# Nanobody swaps against a Xanthomonadaceae integrase DNA-binding domain-containing protein

The target is an integrase DNA-binding domain-containing protein from Xanthomonadaceae.

Target sequence: MLTDTKLRSLKPRASVYRMADCTGLAIEVRPTGSKQWRCRYRFAGKANMAALGEYPSMSLQQARAERDRLRALLKGG

Starting nanobody, numbered sequentially along the chain: QVQLVESGGGLVQPGGSLRLSCAASGFTILFNSMYWVRQAPGKGPEWLSHMWSFTNYVKYTDSVKGRFTISRDNAKNTLYLQMNSLKPDDTAVYYCVAVDENYGPRQYWGQGTQVTVSS

Folding the sequences together gives this model.
């Protein structure tokens, strides 16, 4: 699971990389230094990955809430 | 067959307003990161605004912050850009861009709509 301490410590690399939180949520670190919230989901039988927002303006708690909302939307769907 | 069709451009006086539309077909804009990008003659593309998928989270470049508003109508599968307090420097072709980050990033561009701000 991610923490704010870990999120702040993540440094850009030459290529994009991701670190998982849980339940499909991950932080994606781009070479520019941008940190993007990503969430795996399934729709119409296919695996997908949404981009939900950007850290730190979207906090870890907000990202987890948006992951839960996305998952609820797809179940109701 | 992904398609993005921009409309709503035109000639407007400084200080005026325009609302651009981007009608999408072949995909659902809610599931994608959506952008407005403009290109003035002789200049490189300027990425003006980003609306992230599934959320109301948006970001603007400093040159348009407070004047332009990106929005989305999911029922019509349409992206909008409300442009207020227009300046001659806003003269450009405006493009709607969808970024599909599933299975590798792909960009889909509309044909663009011309905005001309002149007295």
């Amino acid at each position: 699971m991610l923490t704010d301490t870990k999120l702040r410590s993540l440094k850009p690399r030459a290529s994009v990389y991701r670190m998982a939180d849980c339940t499909g949520l991950a932080i994606e670190v781009r070479p520019t230094g941008s940190k993007q919230w990503r969430c795996r989901y399934r729709f119409a039988g296919k695996a997908n990955m949404a981009a939900l927002g950007e850290y730190p303006s979207m906090s870890l708690q907000q990202a987890r809430a948006e992951r839960d909302r996305l998952r609820a939307l797809l179940k109701g769907g | 067959q992904v398609q993005l069709v921009e409309s709503g451009g035109g000639l407007v006086q400084p200080g005026g307003s325009l609302r651009l539309s981007c009608a999408a077909s072949g995909f659902t804009i809610l599931f994608n990161s959506m952008y407005w990008v403009r290109q003035a003659p002789g200049k490189g593309p300027e990425w003006l605004s980003h609306m992230w998928s599934f959320t109301n989270y948006v970001k603007y470049t400093d040159s348009v912050k407070g004047r332009f508003t990106i929005s989305r109508d999911n029922a019509k599968n349409t992206l909008y850009l409300q442009m207020n307090s227009l300046k001659p420097d806003d003269t450009a072709v405006y493009y709607c861009v969808a970024v599909d980050e599933n299975y590798g990033p792909r960009q889909y561009w509309g044909q663009g709509t011309q905005v001309t701000v002149s007295s």

All structures and effects on binding described here come from computational prediction, not from experiments at the bench.

## Asn102 to His

The first mutant swaps Asn102 to His in the starting binder, our initial reference. This CDR3 asparagine rests against the target's Asn48 and hydrogen-bonds to the backbone of its Met49.

Predicted affinity is lower, and the mutant cannot be placed reliably on the target. The bulkier ring may fit poorly so close to the target's backbone.

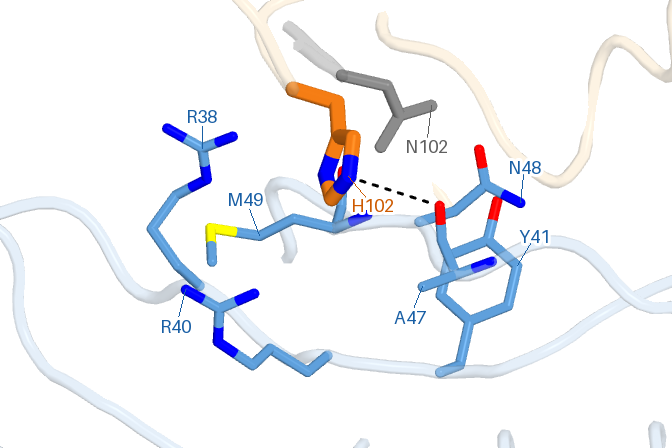
Asn102 to His near target Asn48 and Met49, with the old side chain gray, the new one orange and target residues blue. Dashes in these pictures mark polar contacts in a single prediction; some don't hold up in repeat predictions, and the text doesn't count them.

## Trp52 to Phe

In the binder's CDR2, Trp52 hydrogen-bonds to target Gln36 and lies across the target's Ala51, Leu52, Gly53 and Glu54.

With Phe here, predicted affinity is higher, and this mutant becomes the reference. Phe covers the same stretch and still touches Gln36, though without the hydrogen bond. Elsewhere, binder Lys59 settles against target Glu54, while binder Phe31 leaves target Phe43. A flat ring seems to matter more here than the hydrogen bond, and the smaller one may sit more easily.

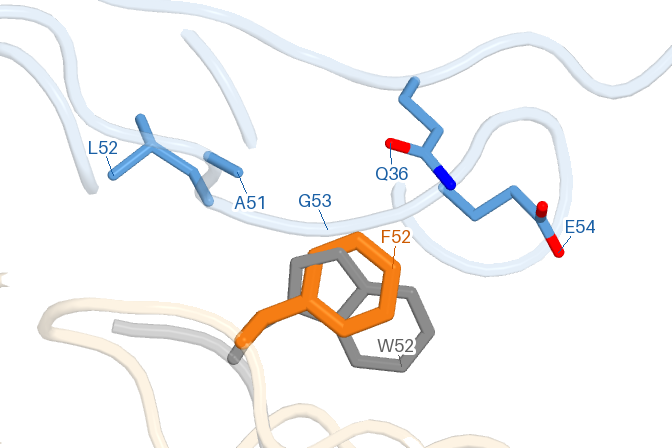
Trp52 to Phe beside target Gln36 and Ala51 through Glu54.

## Tyr57 to Leu

The binder's Tyr57, also in CDR2, leans on target Gly53, Glu54 and Ser57, and hydrogen-bonds to that serine.

Leu makes predicted affinity much lower, leaving no trustworthy model of the complex. It offers neither a broad ring nor a hydroxyl, and this partly polar patch probably suits both.

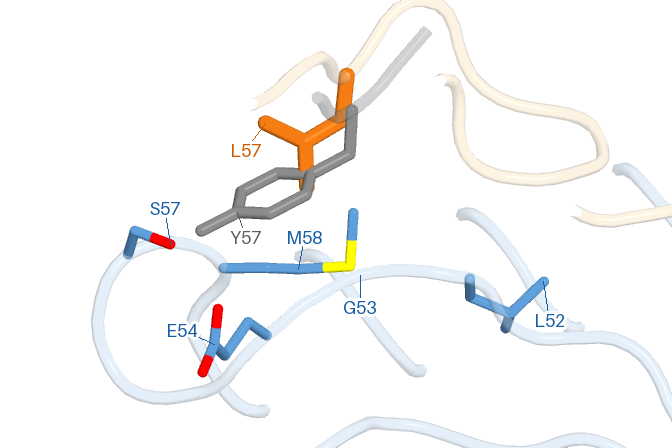
Tyr57 to Leu with target Gly53, Glu54, Ser57 and Met58.

## Ser33 to Ile

Ser33, in the binder's CDR1, only grazes the target's Ala51.

The Ile mutant has lower predicted affinity and an uncertain placement. Serine has little contact to lose, so the trouble may lie with what arrives: a nonpolar side chain that branches close to the backbone.

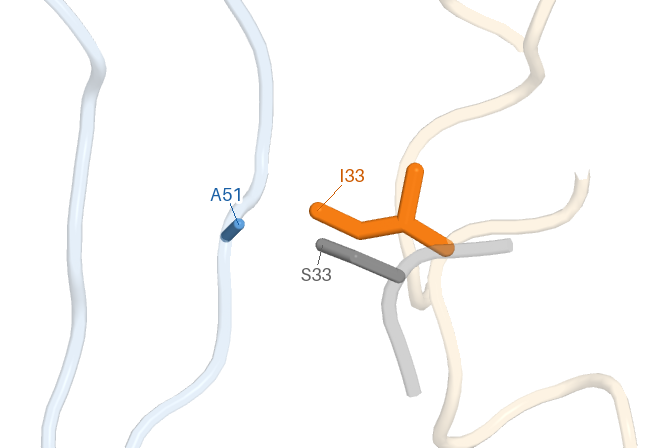
Ser33 to Ile next to target Ala51.

## Phe52 to Leu

This swap returns to binder position 52, where Phe covers target Gln36 and the run from Ala51 to Glu54.

Predicted affinity is far lower, and no dependable binding arrangement emerges. Hydrophobic character alone is evidently not enough. Glycine has no side chain, so the target's backbone is exposed around Gly53, and a planar ring probably covers it better than branched leucine can.

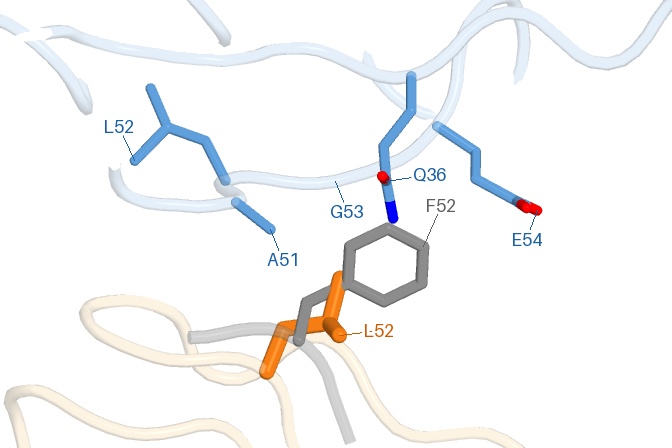
Phe52 to Leu over target Gln36, Ala51, Leu52, Gly53 and Glu54.

## Thr55 to Ala

The binder's CDR2 residue Thr55 hydrogen-bonds to the backbone of target Leu52 and nestles among the target's Leu52, Met58 and Glu66.

Trimming it to Ala gives much lower predicted affinity, with no reliable pose. The swap removes both the hydroxyl and a methyl group, so it likely costs a polar anchor and a snug fit together.

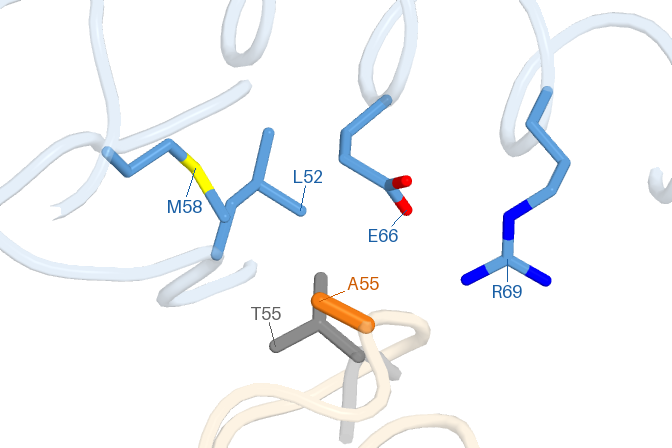
Thr55 to Ala among target Leu52, Met58, Glu66 and Arg69.

## Phe54 to Leu

Phe54 of the binder's CDR2 sits between the target's strand residue Leu52 and its helix residues Arg69, Leu70 and Leu73.

For the Leu mutant, predicted affinity is far lower and the docking is uncertain. Leucine suits these largely hydrophobic neighbours chemically, but may fill the space between them less well than a ring.

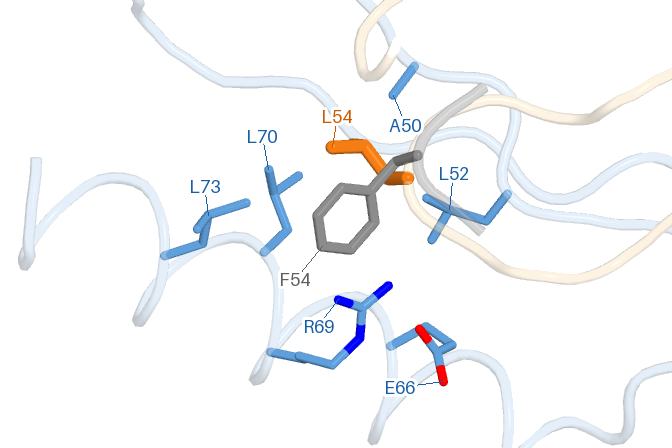
Phe54 to Leu near target Leu52, Arg69, Leu70 and Leu73.

## Tyr35 to Trp

Tyr35, in the binder's CDR1, has no lasting contact with the target.

Predicted affinity is essentially unchanged. Trp finds no consistent partner either, so the larger ring appears to be tolerated without adding anything. The reference keeps Tyr.

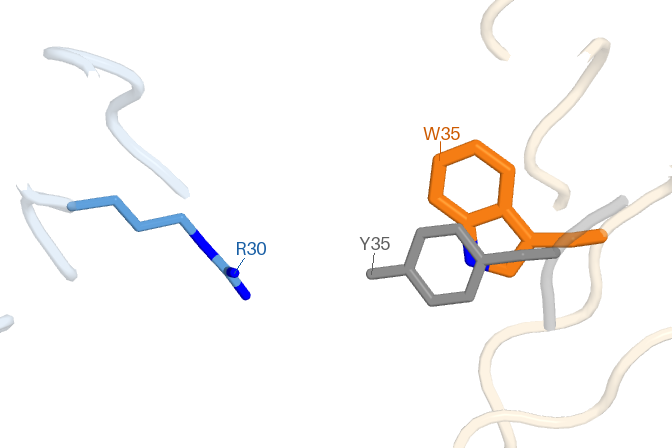
Tyr35 to Trp, shown with target Arg30.

## Tyr35 to Asn and Phe54 to Tyr

This mutant pairs two binder swaps, Tyr35 to Asn and Phe54 to Tyr. Tyr35 makes no regular target contact, while Phe54 meets the target's Leu52, Arg69, Leu70 and Leu73.

Together they yield much lower predicted affinity, and the complex is no longer modelled with confidence. A hydroxyl at the ring's tip might be awkward among the leucines, or shrinking residue 35 might unsettle the binder's loops. The pair cannot separate these explanations.

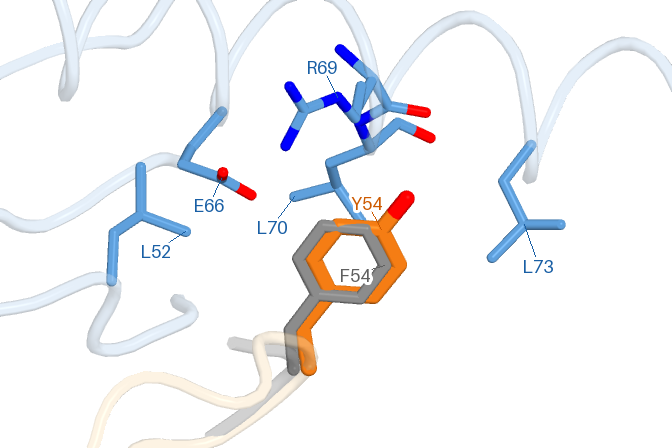
Phe54 to Tyr with target Leu52, Glu66, Arg69, Leu70 and Leu73.

## Phe52 to Gln and Asn102 to Ile

Here the binder takes Phe52 to Gln and Asn102 to Ile. Phe52 covers target Gln36 and Ala51 through Glu54. Asn102 touches target Asn48 and hydrogen-bonds to both it and the backbone of target Met49.

Predicted affinity is far lower, without a credible pose. Gln removes an aromatic face and Ile removes a side chain capable of hydrogen bonding, so either or both could be responsible.

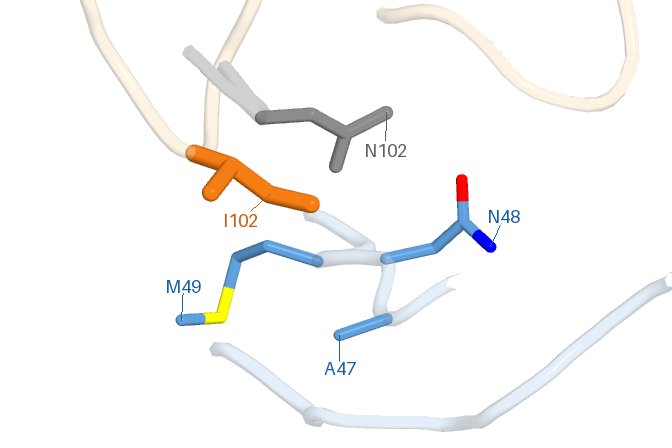
Asn102 to Ile, laid onto the reference's pose, beside target Ala47, Asn48 and Met49.

## Ser53 to Ala

The binder's CDR2 residue Ser53 hydrogen-bonds to the backbone of target Ala51 through both its own backbone and its side chain.

Ala brings lower predicted affinity and a doubtful placement. Since the swap removes only the hydroxyl, that group probably helps hold CDR2 against the target's strand.

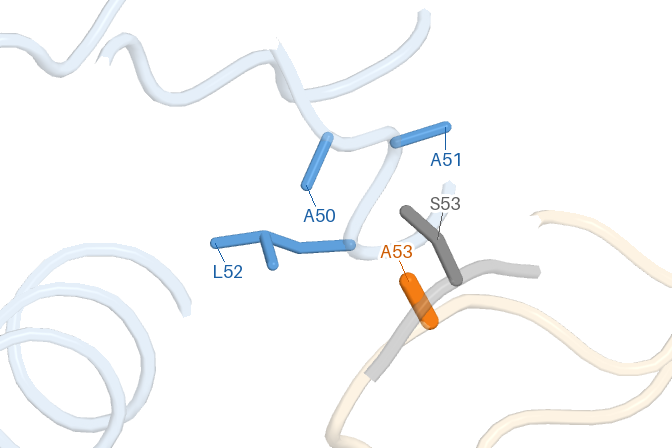
Ser53 to Ala alongside target Ala50, Ala51 and Leu52.

## Phe54 to Ser

The binder's Phe54, lodged against target Leu52, Arg69, Leu70 and Leu73, now becomes Ser.

Predicted affinity is much lower, and the model settles on no convincing complex. A small polar side chain presumably leaves this hydrophobic surface uncovered.

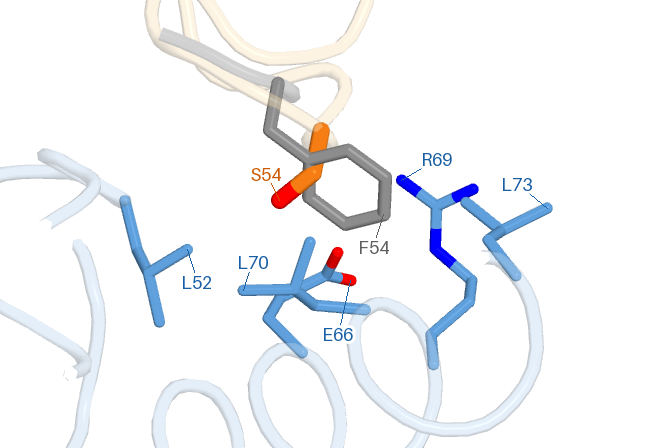
Phe54 to Ser facing target Leu52, Arg69, Leu70 and Leu73.

## Ser33 to Glu and Phe54 to Trp

This mutant combines Ser33 to Glu with Phe54 to Trp. Binder Ser33 just brushes target Ala51, and binder Phe54 occupies the site formed by the target's Leu52, Arg69, Leu70 and Leu73.

Predicted affinity is higher, and both swaps enter the reference. Glu33 forms a salt bridge with target Arg38 and rests against Ala51. Trp54 hydrogen-bonds to target Tyr41 and contacts Tyr41, Ala50 and Leu70. Binder Phe31 also regains target Phe43.

Glu offers a complementary charge that Ile could not, while Trp keeps a large ring and adds a hydrogen-bond donor. Both are plausible contributors, but neither is tested alone.

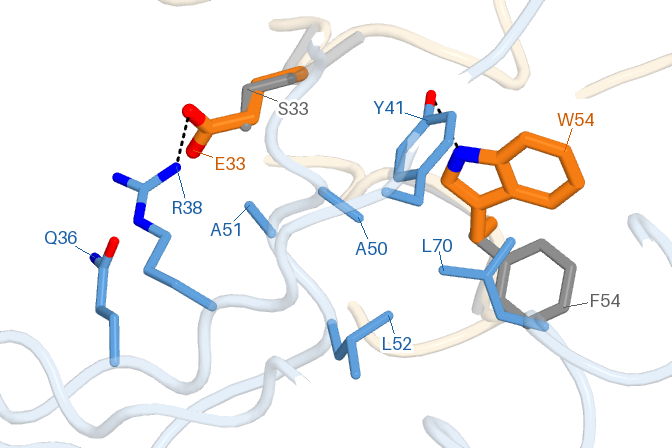
Ser33 to Glu and Phe54 to Trp with target Arg38, Tyr41, Ala50, Ala51 and Leu70.

## Gln107 to Glu

Gln107 lies in the binder's CDR3 and makes no persistent contact with the target.

Predicted affinity stays about level, and the reference retains Gln. Glu107 does not engage the target either, suggesting that a negative charge adds little without a partner in reach.

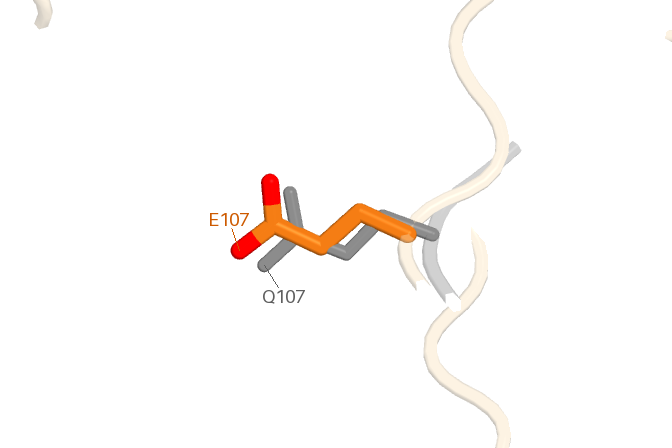
Gln107 to Glu, with no target residue close enough to draw.

## Ser53 to Ile

Binder Ser53, with its backbone and side-chain hydrogen bonds to the backbone of target Ala51, is swapped for Ile.

The result is far lower predicted affinity. Ile53 holds no stable target contact, and the interface rearranges. Binder Phe31 leaves target Phe43, pairs its backbone with Ala51 and moves against Leu70 and Leu74, while binder Trp54 loses target Tyr41. Like Ala, Ile lacks the hydroxyl, and its added bulk probably pushes CDR2 off the strand.

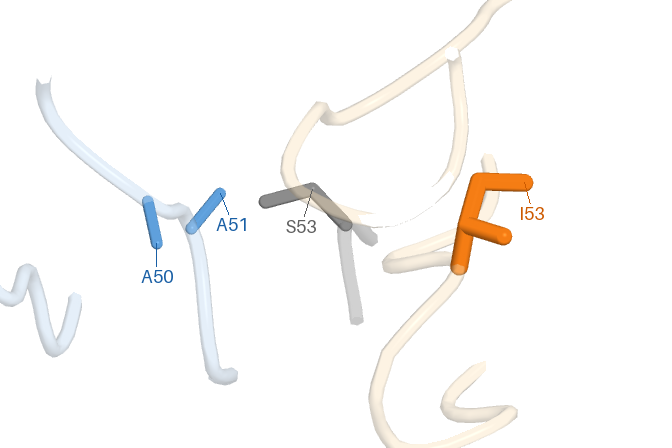
Ser53 to Ile next to target Ala50 and Ala51.

## Trp54 to Val and Glu101 to Arg

The binder's swaps here are Trp54 to Val and, in CDR3, Glu101 to Arg. Trp54 hydrogen-bonds to target Tyr41 and touches Tyr41, Ala50 and Leu70. In the current reference, Glu101 only skims the target's Arg18, Arg30 and Arg38.

Predicted affinity comes out lower. Val54 still reaches Leu70, and its backbone hydrogen-bonds to target Arg69, but the Tyr41 contacts disappear, as does binder Phe31's contact with target Phe43. Arg101 puts positive charge near Arg30 and Arg38. Lost packing and charge repulsion may both contribute, in unknown proportions.

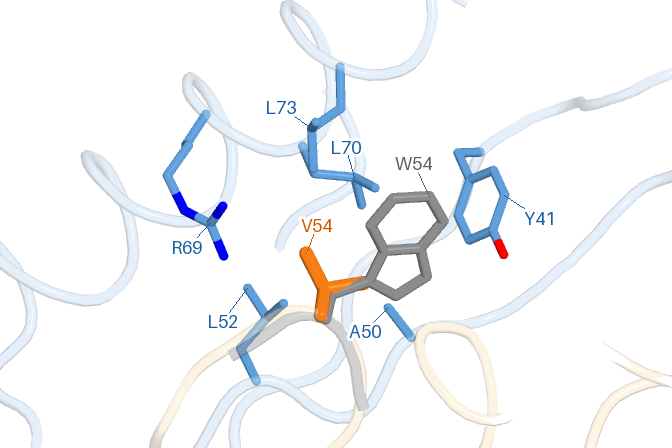
Trp54 to Val among target Tyr41, Ala50, Arg69 and Leu70.

## Asn102 to Thr

Binder Asn102 sits against target Asn48, hydrogen-bonding to it and to the backbone of target Met49.

Thr gives higher predicted affinity and joins the reference. It gives up the hydrogen bond to Asn48 but still touches that residue, keeps the bond to Met49 and adds contact with target Ala47. Elsewhere, binder Glu101 gains a salt bridge with target Arg18, and binder Trp54 reaches target Leu73. Set beside His and Ile, this suggests that the site prefers a compact side chain that can hydrogen-bond.

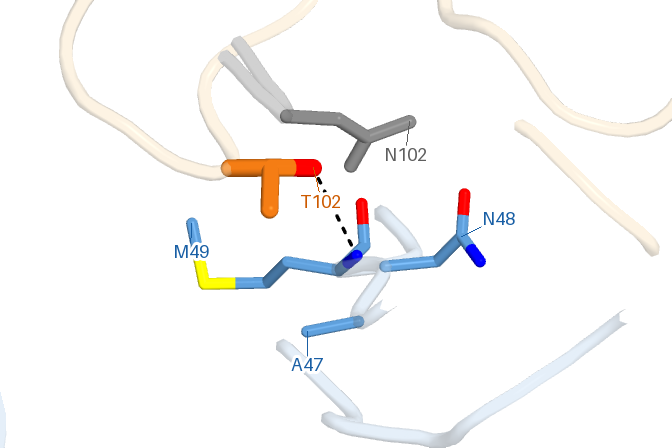
Asn102 to Thr against target Ala47, Asn48 and Met49.

## Thr55 to Tyr and Glu101 to Tyr

Both Thr55 and Glu101 of the binder become Tyr. Thr55 hydrogen-bonds to the backbone of target Leu52 and touches Leu52 and Glu66. Glu101 now forms salt bridges with the target's Arg18, Arg30 and Arg38, despite lying near its like-charged Glu28.

Predicted affinity is much lower, and the binder's position becomes uncertain. A ring may be too large for position 55, and neutral Tyr101 cannot form salt bridges. Either change could account for the loss.

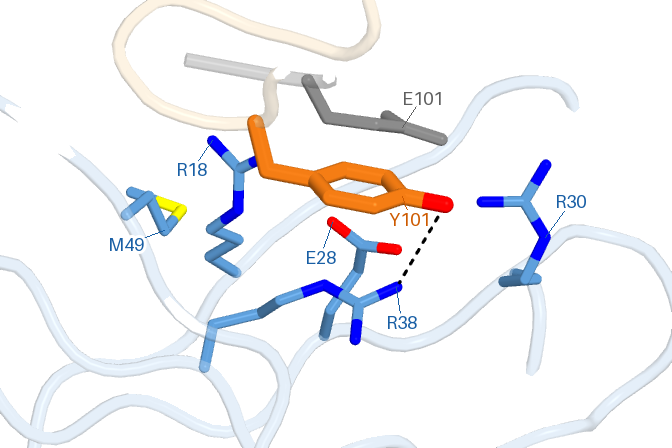
Glu101 to Tyr near target Arg18, Glu28, Arg30 and Arg38.

## Phe31 to Tyr and Thr55 to Glu

This mutant carries Phe31 to Tyr and Thr55 to Glu. The binder's CDR1 residue Phe31 leans on target Phe43, while binder Thr55 bonds to the backbone of target Leu52 and adjoins target Glu66.

Far lower predicted affinity follows, with no well-defined complex. Glu55 would bring negative charge near Glu66 and remove the threonine hydroxyl, which makes it a reasonable suspect. Tyr31 is never tried alone, however, so its part is unknown.

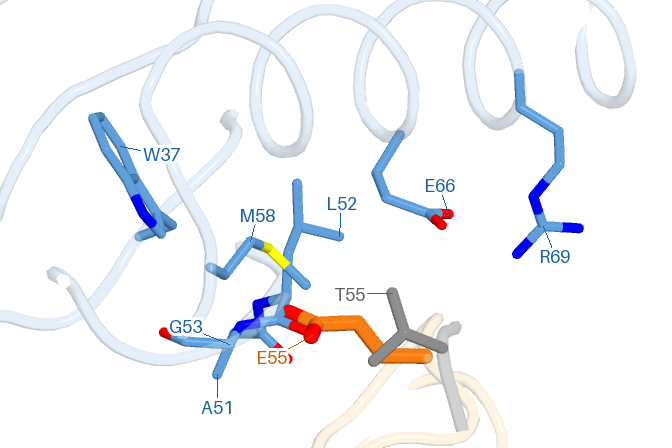
Thr55 to Glu, laid onto the reference's pose, near target Leu52, Met58, Glu66 and Arg69.

## What the predictions favor at this target

The best design overall carries Ser33 to Glu, Trp52 to Phe, Phe54 to Trp and Asn102 to Thr. Its predicted affinity is far higher than the starting nanobody's, and its interface is modelled with confidence.

Final sequence: QVQLVESGGGLVQPGGSLRLSCAASGFTILFNEMYWVRQAPGKGPEWLSHMFSWTNYVKYTDSVKGRFTISRDNAKNTLYLQMNSLKPDDTAVYYCVAVDETYGPRQYWGQGTQVTVSS

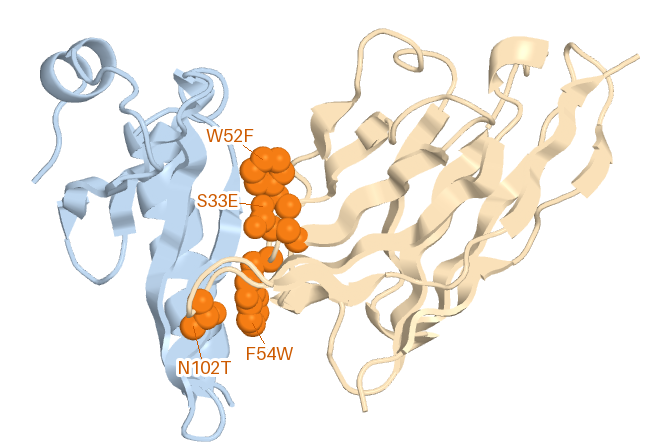
The whole final complex, with the target pale blue, the binder pale orange and side chains that differ from the start as orange spheres.

The binder's CDR2 carries the core of the interface, where the predictions favor aromatic rings interspersed with small hydroxyl-bearing residues. Phe52 lies flat over the target's Ala51 to Gly53, Trp54 meets the target's Tyr41, Leu70 and Leu73, and Tyr57 covers the target's loop around Ser57. Between these rings, Ser53 and Thr55 hydrogen-bond to the target's backbone at Ala51 and Leu52. In CDR3, compact, polar Thr102 does the same at target Met49.

Around that core, the models favor complementary charges. Binder Glu33 and Glu101 face the target's cluster of Arg18, Arg30 and Arg38, although their swaps are tested only in pairs. Binder Lys59, never varied, pairs with target Glu54, and binder Phe31 adds an aromatic contact with target Phe43.

The predictions argue against replacing the binder's rings at 52, 54 and 57 with smaller non-aromatic side chains, removing the hydroxyls at 53 and 55, or putting Ile at 33 or His at 102. More tentatively, they disfavor bulk or negative charge at 55 and positive charge at 101. The single swaps at 35 and 107, which do not engage the target, offer no predicted gain.